This round-by-round account follows a nanobody, a single-domain antibody, as its sequence was changed against the C-terminal domain of the DNA polymerase III beta sliding clamp from Cyanophyceae. The clamp is the ring that holds the replicative polymerase on DNA.

The target sequence: MIPKQSETSFSIDRLCLLSAIERVALLSAKESRMVKISIGQKNLTVSTEGKDIGSGKESVEIESLEGEPMDLAFNIKYLTDILRTTGSSKVCFLANKPLSPVIVRPDGAEKTIFLVVPMQPRA

The starting nanobody: QVQLVESGGGLVQSGDSLRLSCTASGRDSIIQTMGWYRQAPGKRRELVADIDLYDDPFYADSVKGRFTISRDNTKDTVYLQMNSLKPEDTAVYYCNALYVDDPNEYWGKGTQVTVSS

Co-folded model of the target and the binder:
């Protein structure tokens, strides 16, 4: 089902986001398959599930936030593959609810979109 | 009703191999993660390995290099190939599944793996 309205959307520099994810993943004390993205008004925060020692956390500026802040989590490998695949300088994220597919649209690519199923942490 | 059905457990000797399988049924949704936990007598249940919908596996340190997890999404089935088994691997092995749209985790009844010297 393709949402007709998104609850949250924003644009972000592709390479800045990619680099932040890669750095956070490298700094994690544990092997993590999941990256957590906390979307705020002017920035998002990238972190892994490492709670104890050596967990990484980075903030990246975002543009054109529409809607409300939210938290999402994605498979690191799949999201980084998407970000490496496009050549656009910026990508737009369109999200509705934490458990609904998220649209990633490269800037300037009229017919190119990616669907990413967000993940939930284990309880 | 979600059901997880395990098979493949048994009694083997040290150094042998076993292959576990688990099939999930009863829900028409995407399974985010399937995997295996084990519990030996007197010990806490521990994660052995799991694999997500993008075929990205995770292994406990105690089994890396010996166990291999794989997933067949067309059958909602997860497999655990257990090589070079040790007596320390003796436990009840439980299948586990987490769906993308349900915060509850689902569990199988467990299958006994016993590794003798």
């Amino acid at each position: 089902m393709i949402p007709k309205q998104s609850e949250t959307s924003f644009s972000i520099d592709r390479l800045c986001l990619l680099s932040a994810i890669e750095r956070v993943a490298l700094l994690s004390a544990k092997e993590s398959r999941m990256v957590k993205i906390s979307i705020g008004q002017k920035n998002l925060t990238v972190s892994t599930e490492g709670k104890d020692i050596g967990s990484g956390k980075e903030s990246v500026e975002i543009e054109s936030l529409e809607g409300e802040p939210m938290d999402l989590a994605f498979n690191i490998k799949y999201l980084t593959d998407i970000l490496r695949t496009t050549g656009s300088s910026k990508v737009c994220f369109l999200a509705n609810k934490p458990l609904s597919p998220v649209i990633v649209r490269p800037d300037g690519a009229e017919k190119t979109i990616f669907l990413v199923v967000p993940m939930q942490p284990r309880a | 009703q979600v059901q997880l059905v395990e098979s493949g457990g048994g009694l083997v000797q040290s150094g042998d191999s076993l292959r576990l399988s688990c099939t999930a049924s009863g829900r028409d949704s995407i399974i985010q993660t399937m995997g295996w936990y084990r519990q030996a007598p007197g010990k806490r249940r521990e994660l052995v390995a799991d694999i997500d919908l993008y075929d990205d596996p995770f292994y406990a340190d105690s089994v890396k290099g010996r166990f291999t997890i794989s997933r067949d999404n067309t059958k909602d089935t997860v497999y655990l190939q257990m090589n070079s088994l040790k007596p320390e691997d003796t436990a009840v092995y439980y299948c586990n599944a987490l769906y993308v749209d349900d915060p509850n985790e689902y569990w199988g009844k467990g299958t006994q793996v016993t590794v003798s010297s």

Residues are numbered sequentially along each chain. Both the structures and the binding outcomes described here were computed, and no experiment has yet tested them.

The site on the target combined positive charge, at Arg33 and Arg122, with a less polar stretch that included Val117 and Met119. In the starting design, the binder's Asp50 formed salt bridges with both arginines. Its Leu53 and Val100 packed on Val117, and Tyr54 lay against Asn75 and Tyr78. From the third loop, Leu98 packed on Gln120. At the edge, the binder's framework Lys64 paired with the target's Glu31. This design was the first running best.

The first round made one substitution, Asp50 to Gly, at the second-loop residue bridging the target's Arg33 and Arg122. Probably, this left the binder binding the target less tightly, and the running best stayed as it was. The model gave no dependable placement for the new complex. Glycine has no charge to offer two arginines, which likely explains the loss.

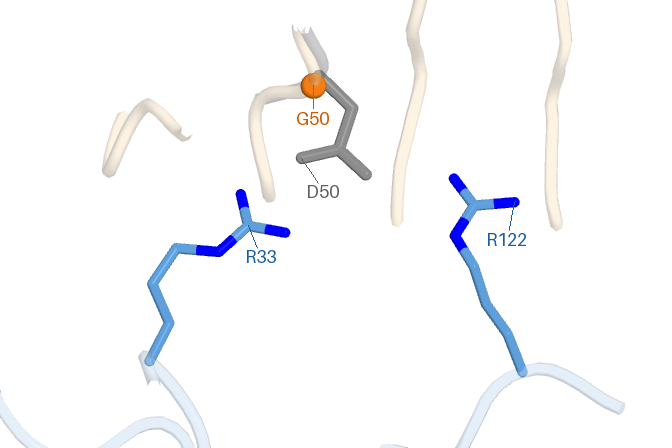
Asp50 to Gly, with the old side chain in gray, the new residue in orange and the target's Arg33 and Arg122 in blue, the variant laid onto the earlier design's pose. The close-ups each come from a single predicted structure, whose polar contacts are dashed; a bond that most other predictions lack is treated as absent in the text.

The next round paired Asp50 to Val with Leu53 to Glu. Asp50 held the same two salt bridges, while Leu53 packed on the target's Val117. Upon these substitutions, the complex was predicted to form less readily, so neither was kept. Its arrangement was again too uncertain to read. One change removed a charge facing arginines and the other put a charge beside a hydrophobic valine; either could have hurt, and the pair cannot separate them.

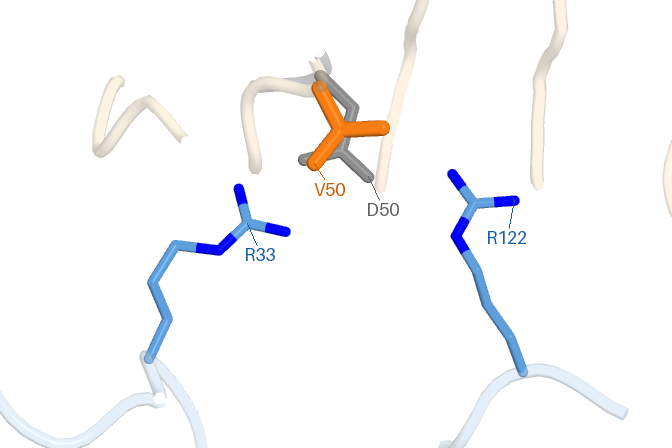
Asp50 to Val, laid onto the earlier design's pose, with the target's Arg33 and Arg122.

Two arginines came next: Thr33 to Arg in the first loop and Leu98 to Arg in the third. Thr33 had only grazed the target's Arg122, and Leu98 had packed on Gln120. With both applied, contact with the target was expected to weaken, and the running best was retained. No reliable contacts could be assigned. Added positive charge near Arg122 may have been unfavorable, though the round does not show which arginine mattered more.

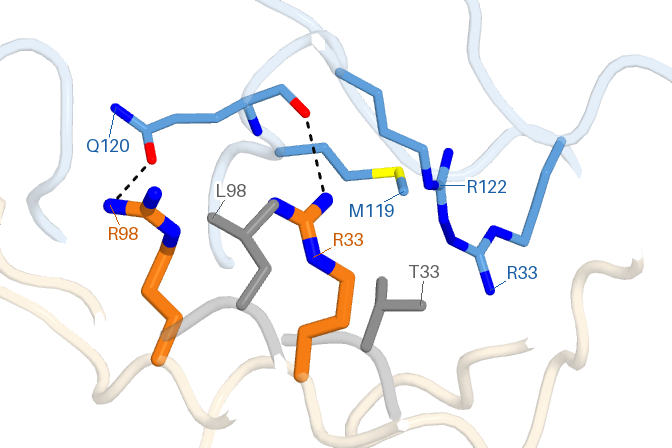
Thr33 to Arg and Leu98 to Arg, near the target's Arg33, Met119, Gln120 and Arg122.

Another round joined Asp56 to Asn with Val100 to Ile. Asp56 packed on the target's Arg33, hydrogen-bonded to it through its backbone, and reached Asn75 with its side chain. Val100 packed on Val117. The double mutant was classed, by prediction, as affinity-reducing, and it was set aside. The modeled interface was not settled enough to interpret. Losing a negative charge near Arg33 is one plausible cause, but the effect of the bulkier isoleucine cannot be excluded.

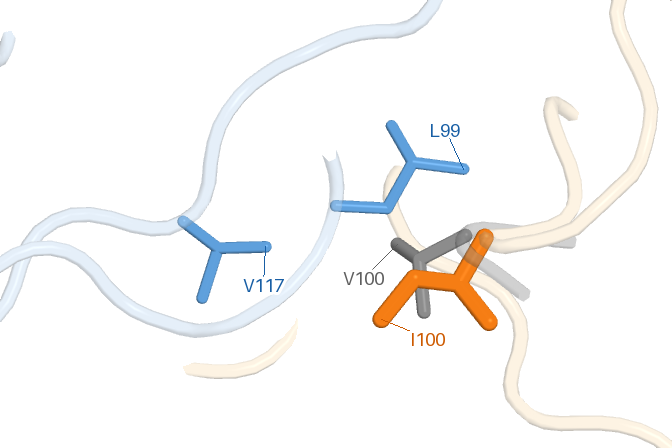
Val100 to Ile, with the target's Leu99 and Val117.

Phe58 to Leu was tried alone. The phenylalanine, late in the second loop, packed on the target's Arg33. The substitution was expected to raise affinity for the target, and it became part of the running best. Leu58 now packed on Glu31, while the binder's Asp52 gained a salt bridge and packing with Arg33. The smaller side chain may have left more room for that charged pairing.

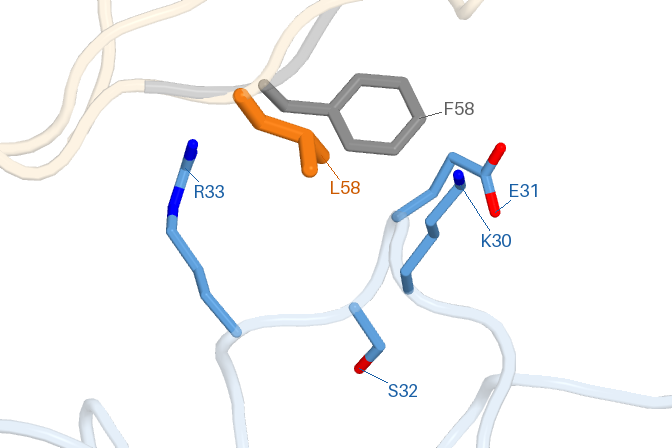
Phe58 to Leu, with the target's Lys30, Glu31, Ser32 and Arg33.

The following round changed Ile51 to Gly. This second-loop residue made only slight contact with the target's Arg33. The model said the substitution greatly weakened the interface with the target, and the running best did not change. The new complex had no trustworthy pose. So slight a contact does not explain so large a loss; glycine's flexibility may have disturbed the loop itself.

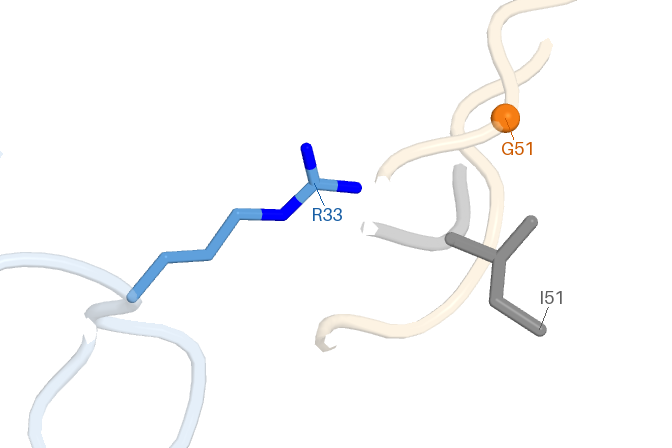
Ile51 to Gly, with the target's Arg33.

Leu98 was then changed to Lys, in place of the leucine packing on the target's Gln120. Probably, this left the binder binding the target less tightly, and leucine was kept. Lys98 only brushed Gln120, Pro121 and Arg122. Elsewhere, Asn96 lost its hydrogen bond to Arg122 and Glu105 its salt bridge with the same residue. Repulsion between lysine and Arg122 is a likely contributor.

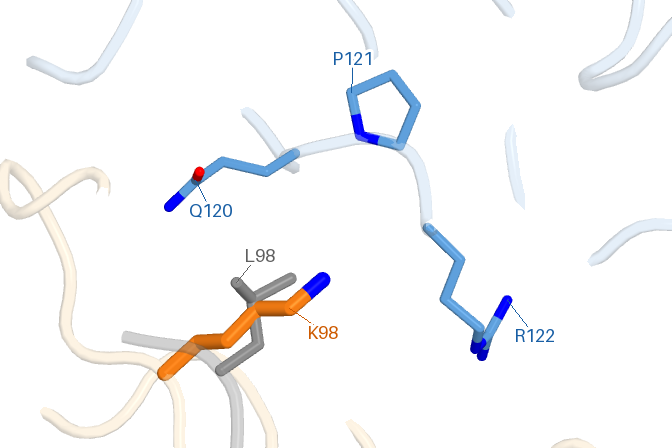
Leu98 to Lys, with the target's Gln120, Pro121 and Arg122.

Tyr54 to Met altered a second-loop residue that packed on the target's Asn75 and Tyr78 and whose side chain hydrogen-bonded to the backbone of Val117. Upon this substitution, the complex was predicted to form far less readily, and tyrosine remained. No confident contacts replaced the old ones. Methionine can still pack but lacks tyrosine's hydroxyl and aromatic ring, a likely reason for the drop.

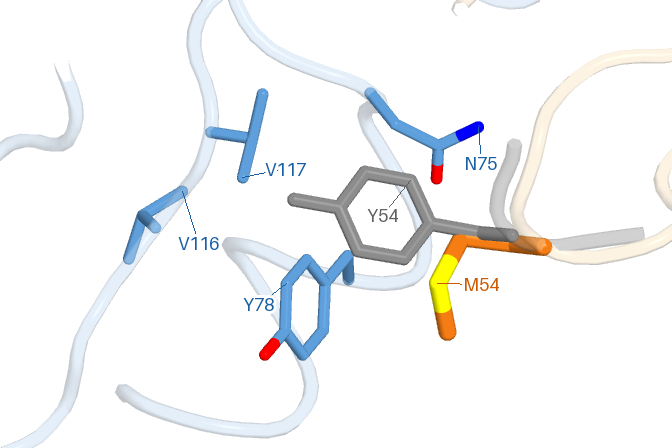
Tyr54 to Met, with the target's Asn75, Tyr78, Val116 and Val117.

Asp50 to Glu and Ile51 to Asn were introduced together, at the residue bridging Arg33 and Arg122 and at its lightly touching neighbor. With both applied, contact with the target was expected to weaken severely, and both were dropped. The predicted placement was unreliable. Glutamate keeps the charge but is longer, and asparagine replaces a hydrophobic side chain with a polar one; the contacts do not say which change did the harm.

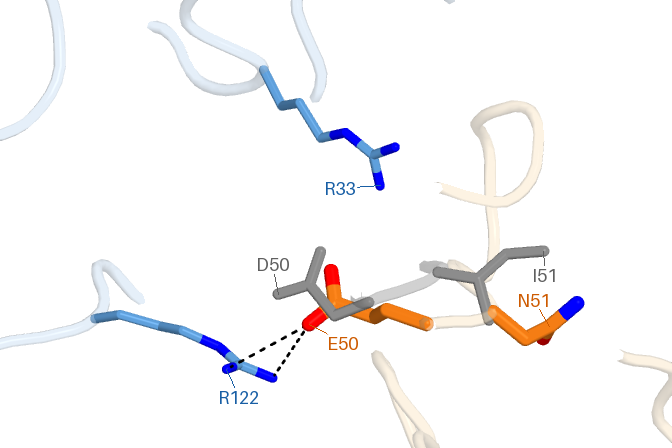
Asp50 to Glu and Ile51 to Asn, with the target's Arg33 and Arg122.

Position 98 was revisited with Leu98 to Tyr, again replacing the leucine on Gln120. The mutant was classed, by prediction, as affinity-enhancing, and it became the running best. Tyr98 packed on Gln120 and its side chain hydrogen-bonded to that residue's backbone. Nearby, Asp101 gained a backbone-to-backbone hydrogen bond with the target's Leu99, although Asp52 lost its salt bridge with Arg33. Tyrosine's combination of an aromatic ring and a polar hydroxyl probably suited this spot.

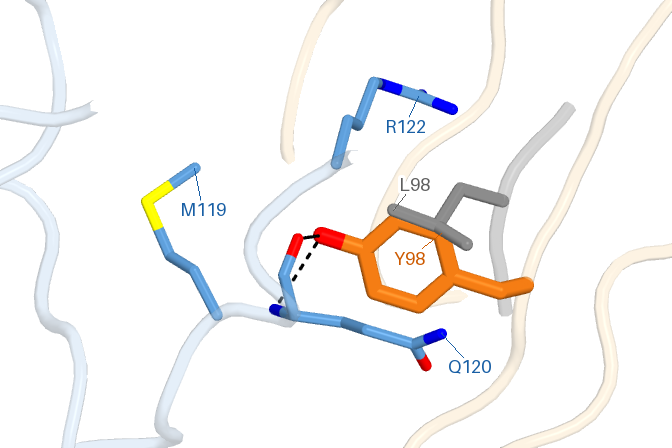
Leu98 to Tyr, with the target's Met119, Gln120 and Arg122.

Leu53 to Arg replaced the leucine packed on the target's Val117. It was expected to lower affinity for the target substantially, and the running best was unchanged. The binder shifted in the model, Arg53 merely grazed Tyr78, and Asp50 lost its salt bridge with Arg122. A charged side chain was probably a poor substitute for a hydrophobic one beside Val117.

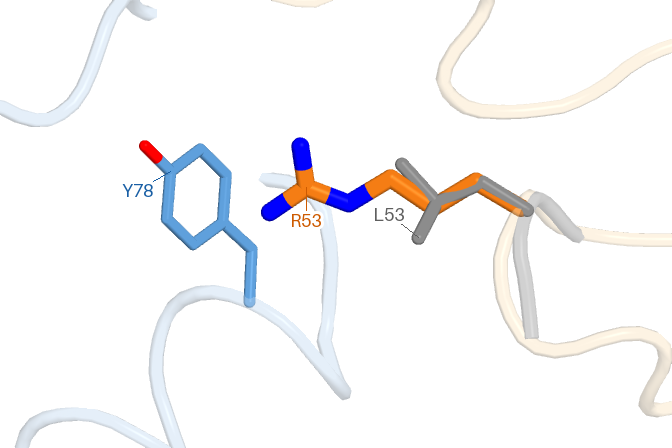
Leu53 to Arg, with the old binder laid onto the new pose and the target's Tyr78.

Leu53 to Lys tested the same position, with the same packing on Val117 at stake. The model said it greatly weakened the interface with the target, so leucine stayed. No firm pose emerged. The likely reason is again a charge set against a hydrophobic surface.

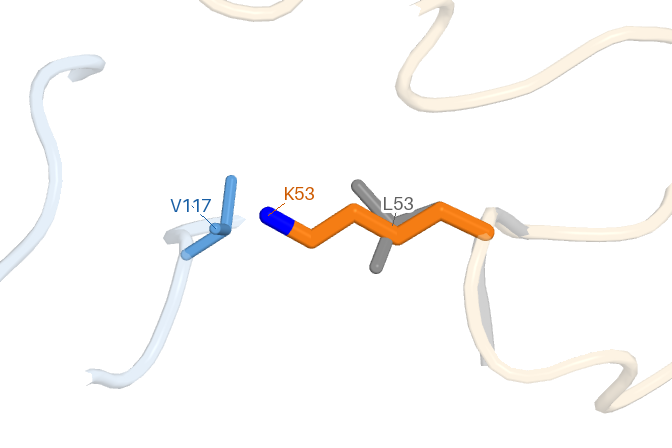
Leu53 to Lys, laid onto the earlier design's pose, with the target's Val117.

A paired round made Leu53 to Ile and Asp101 to Glu. Leu53 packed on Val117; Asp101 packed on the target's Ser100, hydrogen-bonded to it, and joined Leu99 backbone to backbone. Probably, the pair left the binder binding the target more tightly, and both were carried forward. Ile53 kept the packing on Val117, while Glu101 kept the earlier contacts and added packing on Pro101. The longer glutamate may have helped, but the two contributions were not separated.

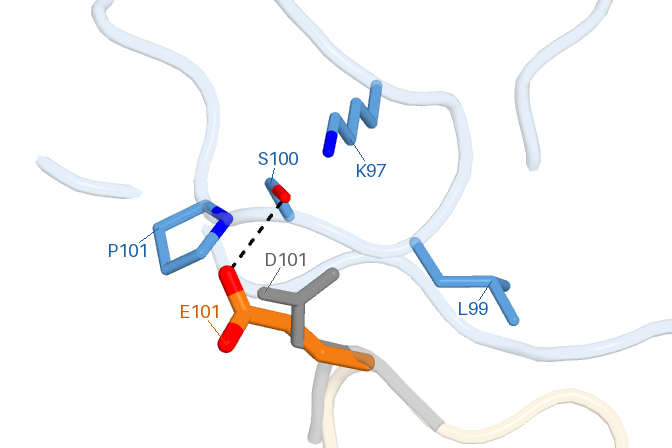
Asp101 to Glu, with the target's Lys97, Leu99, Ser100 and Pro101.

Gln32 to Asn and Asn104 to Lys followed. Gln32 packed on the target's Met119 and its side chain hydrogen-bonded to the backbone of Pro118; Asn104 had no steady target contact. Upon these substitutions, the complex was predicted to form more readily, and both joined the running best. Asn32 kept the hydrogen bond but lost the packing, and Lys104 still touched nothing steadily. The contacts do not explain the gain.

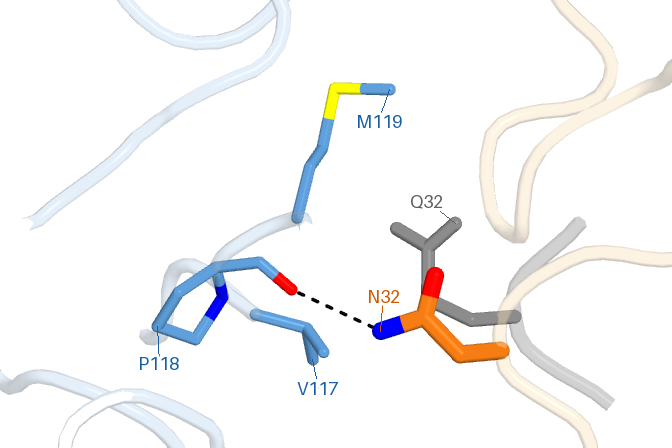
Gln32 to Asn, with the target's Val117, Pro118 and Met119.

Tyr98 to Arg was combined with Pro103 to Ser. Tyr98 packed on and hydrogen-bonded to Gln120, while Pro103 packed on Leu99 and made a backbone hydrogen bond to Gln120. With both applied, contact with the target was expected to weaken sharply, and neither was adopted. Arg98 retained the listed contacts with Gln120, but Ser103 only skimmed Leu99 and Gln120, and Asp52 lost its packing on Met119. The smaller serine may account for part of the loss, though arginine's share remains unknown.

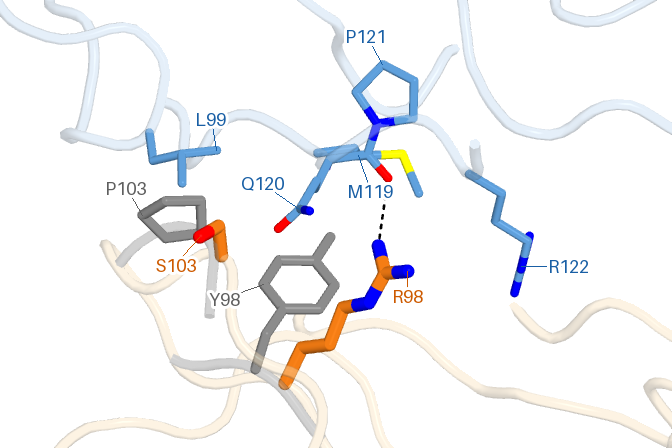
Tyr98 to Arg and Pro103 to Ser, with the target's Leu99, Met119, Gln120, Pro121 and Arg122.

Tyr54 to Ser returned to the residue packed on Asn75 and Tyr78 and bonded to the backbone of Val117. The mutant was classed, by prediction, as strongly affinity-reducing, and the running best stood. Ser54 barely reached Asn75 and Tyr78, and the bond to Val117 was gone. Asp52 regained a salt bridge with Arg33, evidently without making up the deficit. Serine was probably too small to fill tyrosine's place.

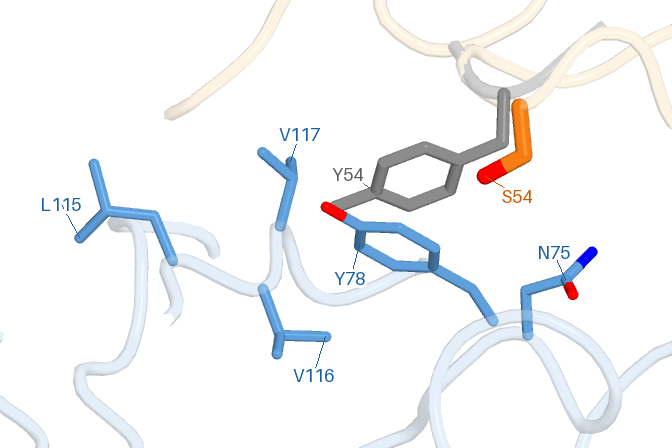
Tyr54 to Ser, with the target's Asn75, Tyr78, Leu115, Val116 and Val117.

The best design overall was therefore the one carrying Gln32 to Asn, Leu53 to Ile, Phe58 to Leu, Leu98 to Tyr, Asp101 to Glu and Asn104 to Lys. It was predicted to bind far better than the starting nanobody.

The best design's sequence: QVQLVESGGGLVQSGDSLRLSCTASGRDSIINTMGWYRQAPGKRRELVADIDIYDDPLYADSVKGRFTISRDNTKDTVYLQMNSLKPEDTAVYYCNAYYVEDPKEYWGKGTQVTVSS

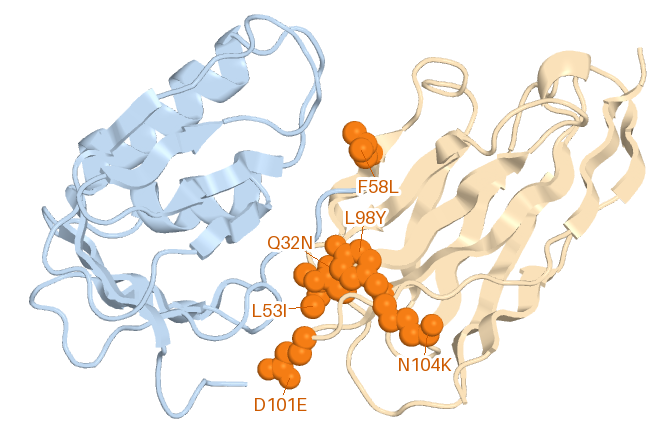
The whole final complex, with the target in pale blue, the binder in pale orange and the side chains that differ from the start as orange spheres.

For this target, the predictions favor a binder that keeps aspartate at position 50, facing Arg33 and Arg122. Glycine was predicted to be worse there, as were valine and glutamate in pairs. Position 53 needs a hydrophobic side chain against Val117: leucine and isoleucine were both compatible with good designs, whereas lysine and arginine were strongly disfavored. Position 54 favors tyrosine, which packs on Asn75 and Tyr78 and bonds to the backbone of Val117; neither methionine nor serine replaced it. At position 98, tyrosine was favored over leucine for meeting Gln120, and lysine was disfavored; arginine appeared only in losing pairs. Leucine was preferred to phenylalanine at position 58.

Other lessons are less certain. Glutamate at 101 and asparagine at 32 arrived in favorable pairs, so their separate value is unknown. Keeping Asp56, Val100 and Pro103 is prudent, since changes there were tested only in unfavorable pairs. Ile51 also deserves caution: despite its slight contact, its replacement by glycine was predicted to be very costly. Above all, the predictions advise against removing the negative charge that faces the target's arginines, and against placing a charge beside Val117.